# Shaping a nanobody against a mycobacterial SRPBCC protein

Our target is an SRPBCC family protein from Mycobacteriaceae: MILFERSFAYTPTLIWQVMVDPDLWSLQTNGFRPEVGCQYRITHPAIMGTRLLGTGDCTVVAADPGRLLAVEFVGAVREGDPARWTISHGLAATDGGTTVLTTHLDGVDIHDQSERVLLRIVTDSTARSLHLLNERLHTRH

Our starting nanobody, numbered sequentially along its chain, is: QVQLQESGGGLVQAGGSLRLSCAASGSISSVNYVGWYRQAPGKQREFVAISFNGSTGYAGSVKGRFTISRDNAKNTVYLQMNSLEPEDTAVYYCNVLKDPEFYWGQGTQVTVSA

Here is the predicted structure of the unmutated complex.
């Protein structure tokens, strides 16, 4: 699913430099580096009435500067199958001098209540991070 | 709308190679995202490979053995699978993102015998 698709009036290289800053992302992130094979952990709220434990283990599967950042995400649960998502941030320059950032999620089970709750958490946190990305790009340039 | 059809699956001995193809019903030249996923019996579907705008990414378990590619003139996505292991046994699915939706193939079975 496409989570967000946004245009920025900046080059893919510049967006990348800000995007890979761990402090950009609103969910607490421990150990992130923009390097293939990097394993890191994120924390999110544990929500009563869900299977969610409040952590996810991530592995960077693509880190191509100015083009693609992709991770495998495994959301910890107390029982049953974990949330197993691929989260991708792709950058594509347009002919008009803008850059489109597309954030998409793959592997979401919309029929699982805990995965729907986690999807809302990730959607809200990503929206906040993309807003901060735009503010940081504007301040730098 | 895009329809996708995988082919090239089959039975192969461990250490062997297969090339999967994913034929699209329409042009994929404007498609920035293509991917391969697999599902083994009794397991969740899992990530195998992604290509976005010429950049590639692979699951750790297949990196160095599998290669995603595409041929826009043929409207086809490929997965070259080398050094196959029994653990690679699964149904393999391709997908493409044609804004705003993902489109999935029906899958092709790959079986790797010891």
């Amino acid at each position: 699913m496409i989570l967000f698709e946004r245009s920025f009036a900046y080059t893919p290289t510049l967006i990348w430099q800000v995007m890979v800053d761990p402090d950009l992302w609103s969910l607490q992130t421990n150990g992130f580096r923009p390097e293939v094979g990097c394993q890191y952990r994120i924390t999110h709220p544990a929500i009563m009435g869900t299977r969610l434990l409040g952590t996810g283990d991530c592995t960077v599967v693509a880190a191509d500067p100015g083009r693609l950042l992709a991770v495998e995400f495994v959301g910890a649960v107390r029982e049953g199958d974990p949330a197993r998502w691929t989260i991708s941030h792709g950058l594509a320059a347009t002919d008009g001098g803008t850059t489109v950032l597309t954030t998409h999620l793959d592997g979401v089970d919309i029929h699982d209540q805990s995965e729907r709750v986690l999807l809302r958490i990730v959607t809200d946190s990503t929206a906040r991070s993309l807003h901060l990305l735009n503010e940081r790009l504007h301040t730098r340039h | 709308q895009v329809q996708l059809q995988e082919s090239g699956g089959g039975l192969v001995q461990a250490g062997g190679s297969l090339r999967l193809s994913c034929a699209a019903s329409g042009s994929i030249s404007s498609v920035n995202y293509v991917g391969w996923y697999r599902q083994a019996p009794g397991k969740q579907r899992e990530f195998v490979a992604i290509s976005f705008n010429g950049s590639t990414g692979y699951a750790g378990s297949v990196k160095g053995r599998f290669t995603i590619s595409r041929d826009n003139a043929k409207n086809t996505v490929y997965l070259q699978m080398n050094s196959l292991e029994p653990e690679d046994t699964a149904v393999y699915y391709c997908n493409v993102l044609k804004d705003p939706e993902f489109y999935w193939g029906q899958g092709t079975q790959v079986t790797v015998s010891a």

Every structure and binding outcome here comes from computer prediction, with nothing measured.

## 1. F52Q

There is reason to expect that F52Q, in CDR2, makes binding weaker. The phenylalanine lies against the target's L68, G90 and L91, and with glutamine the nanobody cannot be placed reliably. A polar amide probably suits this greasy patch poorly, so the starting design remains the current lead.

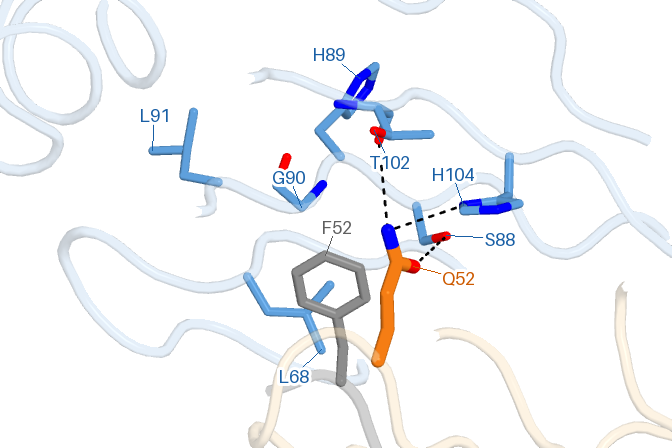
F52Q near target L68, G90 and L91, with the old side chain gray, the new one orange and target residues blue. Each close-up shows one of several predicted models, with close polar atoms joined by dashes; the text follows the consensus of the predictions, so the two can differ.

## 2. D99E

If D99E were made in CDR3, predicted binding would be essentially untouched. Either acid rests on the target's I2 and sits near its E5, so any repulsion between like charges presumably persists. Binder W104 loses contact with target D106 at no evident cost. We keep the starting design.

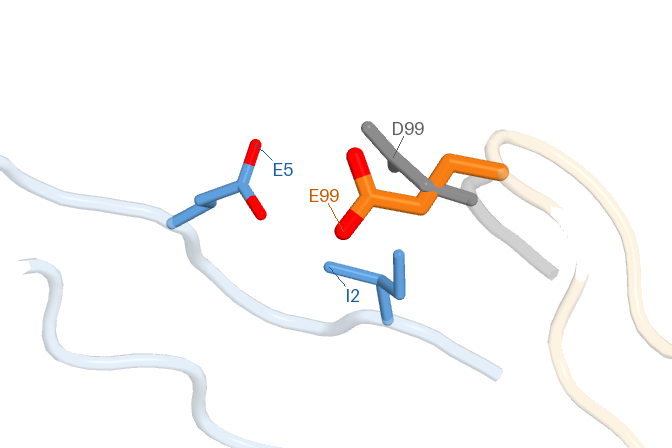
D99E beside target I2 and E5.

## 3. F52D+S55T

Were CDR2 to take on F52D+S55T, the expected result would be a large loss of binding. No dependable complex emerges. Aspartate brings charge to a hydrophobic patch, while threonine adds a methyl group where serine hydrogen-bonds to target D64. Either could be responsible, and we keep neither.

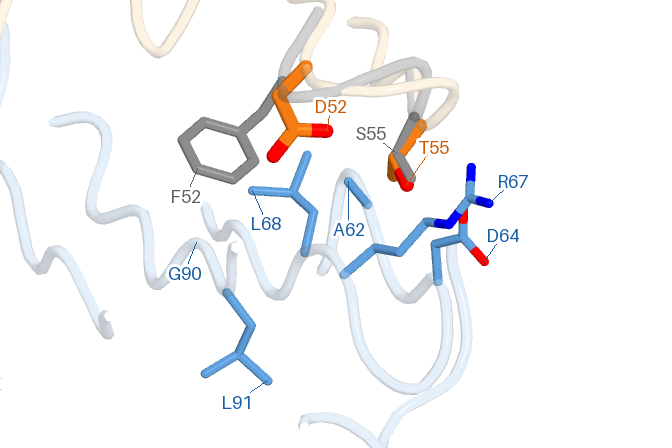
F52D+S55T laid onto the earlier design's pose, near target D64, L68, G90 and L91.

## 4. N32K+D99G

Variant N32K+D99G behaves as an improved binder in the predictions. In CDR1, N32 has no steady partner, and lysine only grazes target A92. In CDR3, glycine keeps just a trace of contact with target I2, and binder N95 loses its hydrogen bond to target D106.

Removing the acid near target E5 may relieve repulsion, but we cannot separate the mutations. Together they give us the current lead.

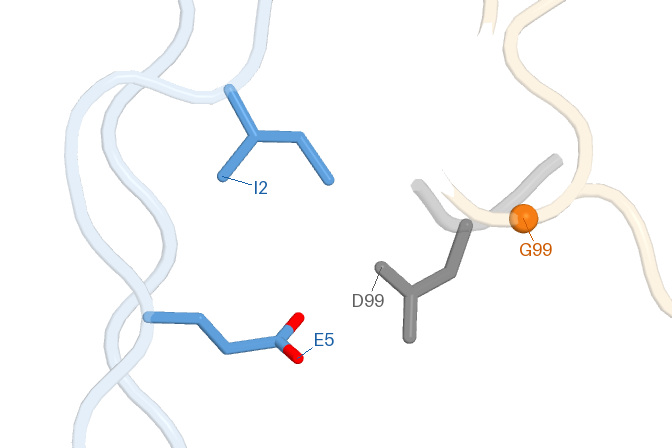
D99G with target I2 and E5.

## 5. S55N

The computed verdict on S55N is greatly reduced binding. In the current lead, this CDR2 serine hydrogen-bonds to target D64 and R67 and nestles against L68. Asparagine leaves the binding arrangement uncertain. It is polar too, but perhaps too long for the same geometry. Serine stays.

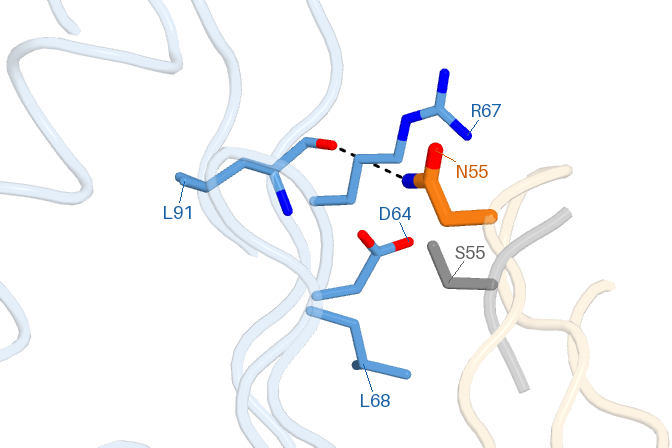
S55N among target D64, R67 and L68.

## 6. F102W

All told, the F102W variant is predicted to bind more weakly. This CDR3 phenylalanine touches the target's M1 and H104, whereas tryptophan retains only H104. The larger ring seems to fit less well beside the target's N-terminus, and we set it aside.

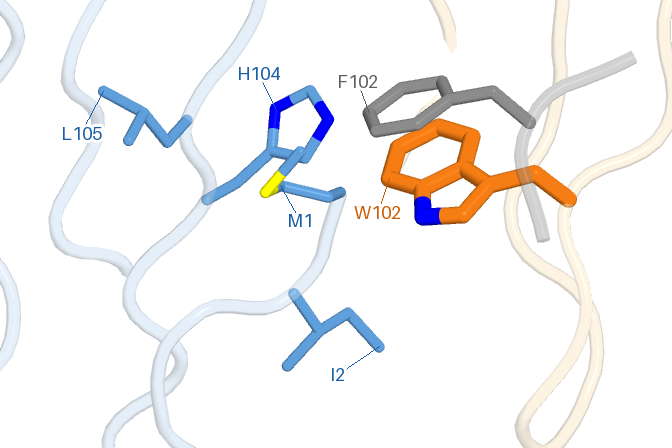
F102W near target M1 and H104.

## 7. F52V+Y58W

We have reason to expect that F52V+Y58W, both in CDR2, makes binding much weaker. The nanobody finds no convincing placement. Valine may be too short to cover target L68, G90 and L91. Binder Y58 bonds backbone to backbone with target V61, which tryptophan could also do in principle, though its own effect is unknown. We drop the pair.

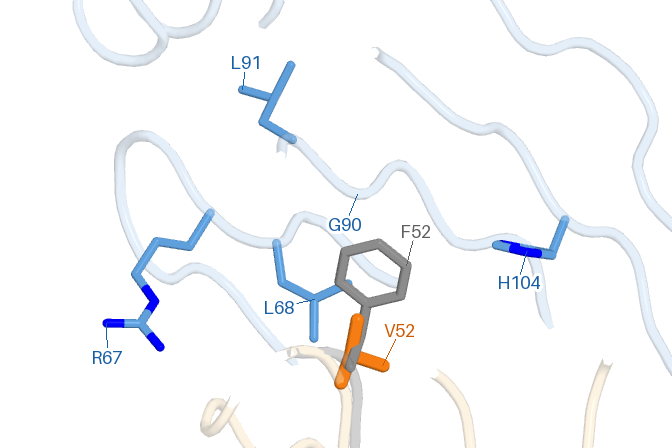
F52V laid onto the earlier design's pose, near target L68, G90 and L91.

## 8. Y33F

If Y33F were made in CDR1, modelled binding would be improved. Tyrosine leans on target H104, while phenylalanine also reaches the target's S88 and T102. Shedding the hydroxyl probably lets the ring settle closer to these strands without burying a polar group. Y33F joins the current lead.

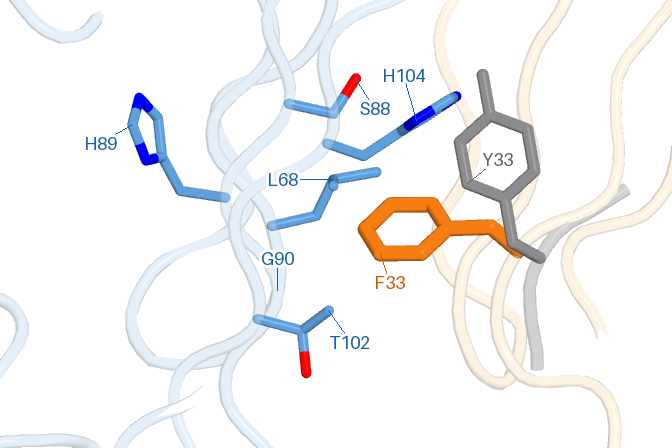
Y33F with target S88, T102 and H104.

## 9. S55I

Were the binder to take on S55I, the predicted result would be a severe loss of binding. Isoleucine touches target D64, R67 and L68, but has no hydroxyl to make serine's hydrogen bonds. The backbone bond from binder N53 to target R67 also disappears. Packing apparently cannot replace this polar network, so we retain serine.

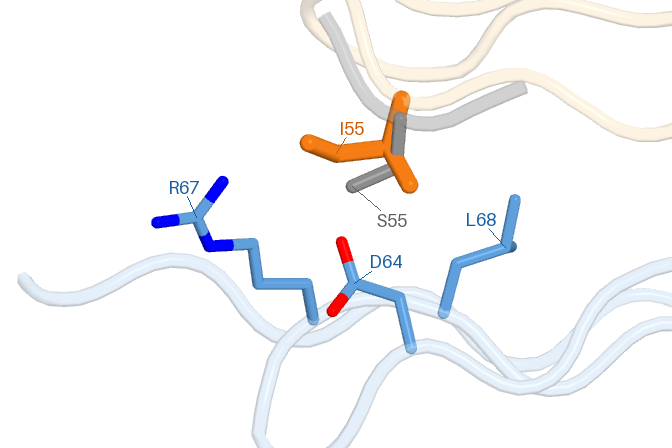
S55I beside target D64, R67 and L68.

## 10. F52L

Variant F52L behaves as a badly compromised binder when modelled. Phenylalanine now spans target L68, G90, L91 and A92, while leucine yields no trustworthy complex. Hydrophobicity alone seems insufficient, which suggests that the flat ring matters. We keep F52.

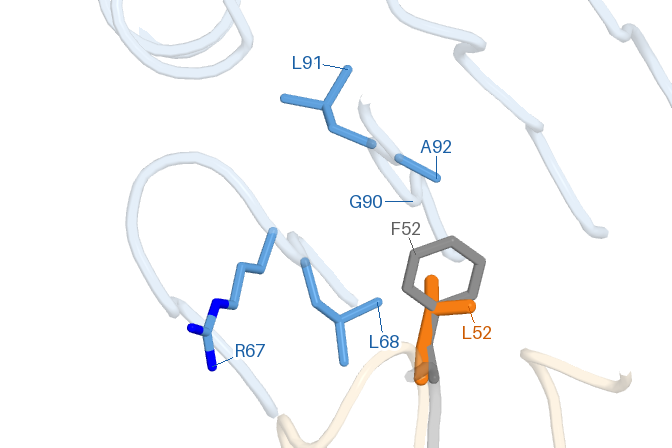
F52L near target L68, G90, L91 and A92.

## 11. T56I

The predicted verdict on T56I, in CDR2, is sharply reduced binding. Threonine only brushes target V61, A62 and L68, and isoleucine loses the touch on L68. Farther away, binder Y58 loses its backbone bond to target V61, and binder F33 leaves target S88 and T102. The mutation may shift how the nanobody sits, and we discard it.

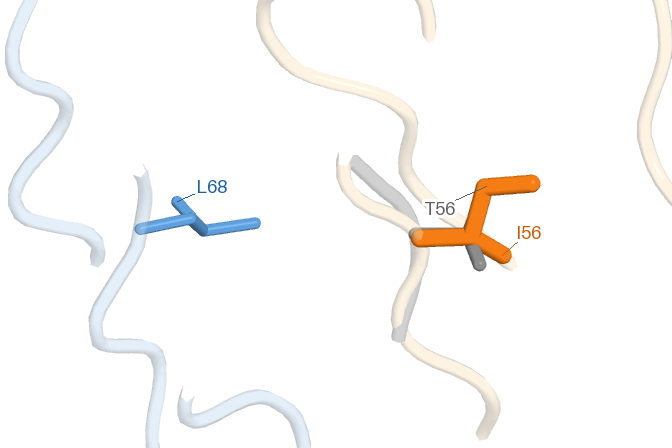
T56I beside target L68.

## 12. F52M

Overall, the F52M variant is computed to bind far more weakly. Methionine keeps target L68 and G90 but trades L91 and A92 for the target's T102 and H104. Binder N53 swaps its bond with target R67 for one to the L91 backbone, and binder F33 loses target S88 and T102. The flexible chain may intrude on F33's space. Phenylalanine stays.

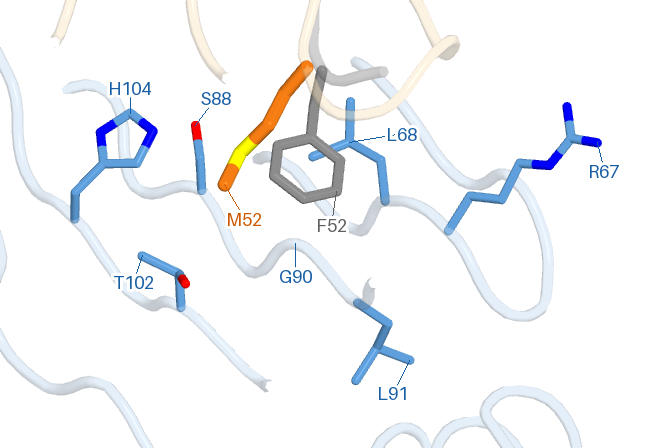
F52M among target L68, G90, L91, T102 and H104.

## 13. I50S

There is reason to expect that I50S, in CDR2, weakens binding greatly. Isoleucine only skims target A70, S88 and H104, yet serine leaves no reliable bound arrangement. Such light contacts hardly explain this, though isoleucine may brace neighbouring binder side chains. We hold on to I50.

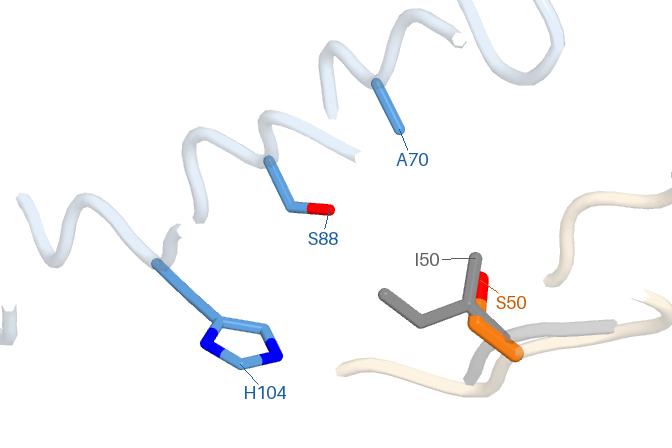
I50S laid onto the earlier design's pose, near target A70, S88 and H104.

## 14. F102D

If F102D were made, predicted binding would be heavily compromised. We lose the ring that meets target M1 and H104, and the complex becomes uncertain. A carboxylate may be costly to bury here, or be repelled by target D106. The current lead stands.

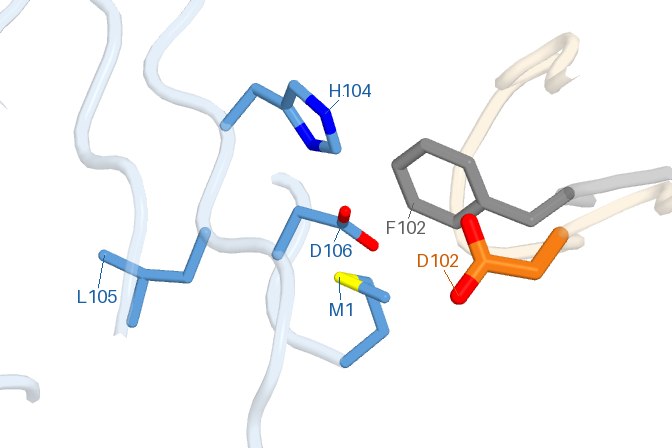
F102D laid onto the earlier design's pose, near target M1, H104 and D106.

## 15. N95A

Were CDR3 to take on N95A, we would expect weaker binding. In the current lead, asparagine makes only glancing contact with target D106, and alanine has no steady partner. The amide probably offers that acid some polar support that a methyl group cannot. We keep N95.

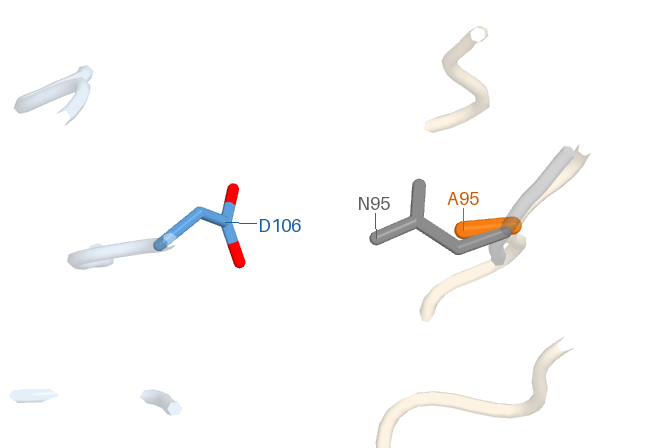
N95A beside target D106.

## 16. F102T

Variant F102T behaves as an improved binder in the computation. Threonine keeps the contact with target H104 and replaces packing against M1 with a hydrogen bond to its backbone. A small, neutral hydroxyl side chain seems to suit this spot better than bulk or negative charge.

Elsewhere, binder F33 gains target L68, binder Y37 hydrogen-bonds to target T86, and binder Q44 settles against target P82, while binder W104 leaves target D106. F102T enters the current lead.

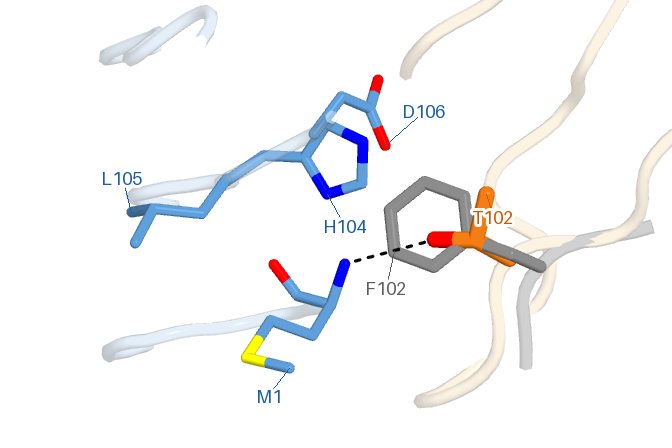
F102T with target M1, H104 and D106.

## 17. T56L

The modelled verdict on T56L is essentially unchanged binding. Leucine keeps threonine's faint contacts with target A62 and L68 and also brushes V61. These contacts do not explain why leucine is tolerated when isoleucine, tried in an earlier lead, is not. Threonine stays.

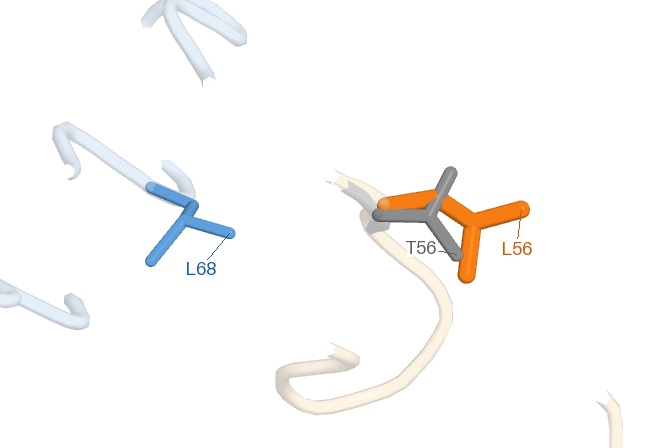
T56L beside target L68.

## 18. G99S

All told, the G99S variant is predicted to bind about as well as the current lead. Serine grazes target I2, as glycine does, and approaches E5 without bringing a negative charge. Binder Q44 no longer rests against target P82, with little apparent consequence. We keep glycine.

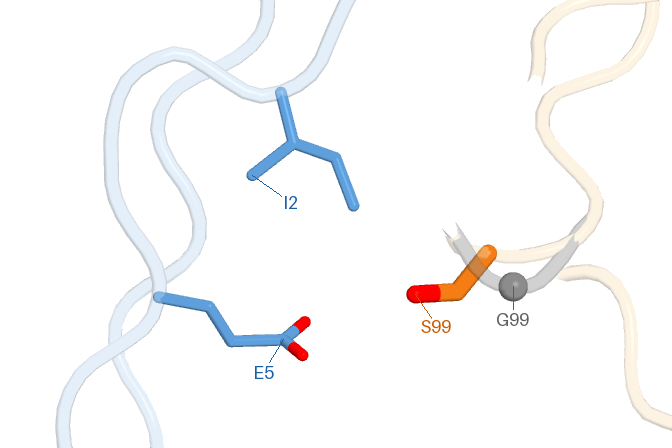
G99S near target I2 and E5.

## What this target wants

Our best design carries N32K+Y33F+D99G+F102T. It is predicted to bind far better than the start, through a confidently modelled interface.

Its sequence is: QVQLQESGGGLVQAGGSLRLSCAASGSISSVKFVGWYRQAPGKQREFVAISFNGSTGYAGSVKGRFTISRDNAKNTVYLQMNSLEPEDTAVYYCNVLKGPETYWGQGTQVTVSA

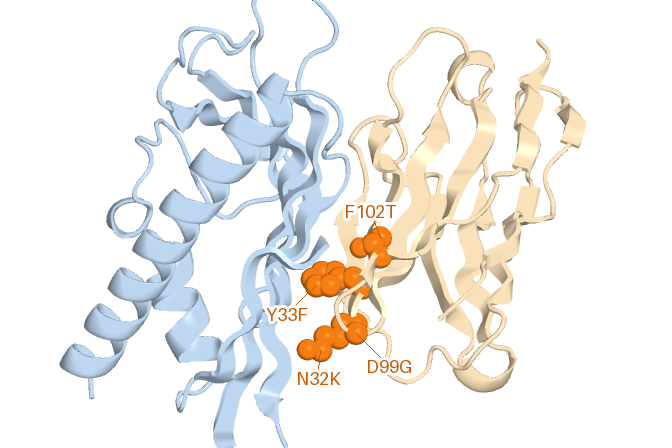
The whole final complex, with the target pale blue, the binder pale orange and side chains that differ from the start as orange spheres.

The predictions favor phenylalanines at binder positions 33 and 52, covering the target's strands around L68, S88, G90 and H104. They favor small hydroxyl side chains at binder 55 and 102: serine for target D64 and R67, and threonine for the backbone of target M1. They also favor keeping binder I50, along with N95, whose hydrogen bond to target D106 is back in the final complex. K32 with a small, uncharged residue at 99 is favored as a pair.

Other binder residues complete the modelled interface, though none is tested alone. Y37 bonds to target T86 and D106, Q44 to target P82 and R84, and Y58 to target V61, while F47 lies on target V61, E72 and T86.

For the binder, the predictions argue against giving up the ring at 52, enlarging serine 55, putting serine at 50 or isoleucine at 56, and placing tryptophan or aspartate at 102.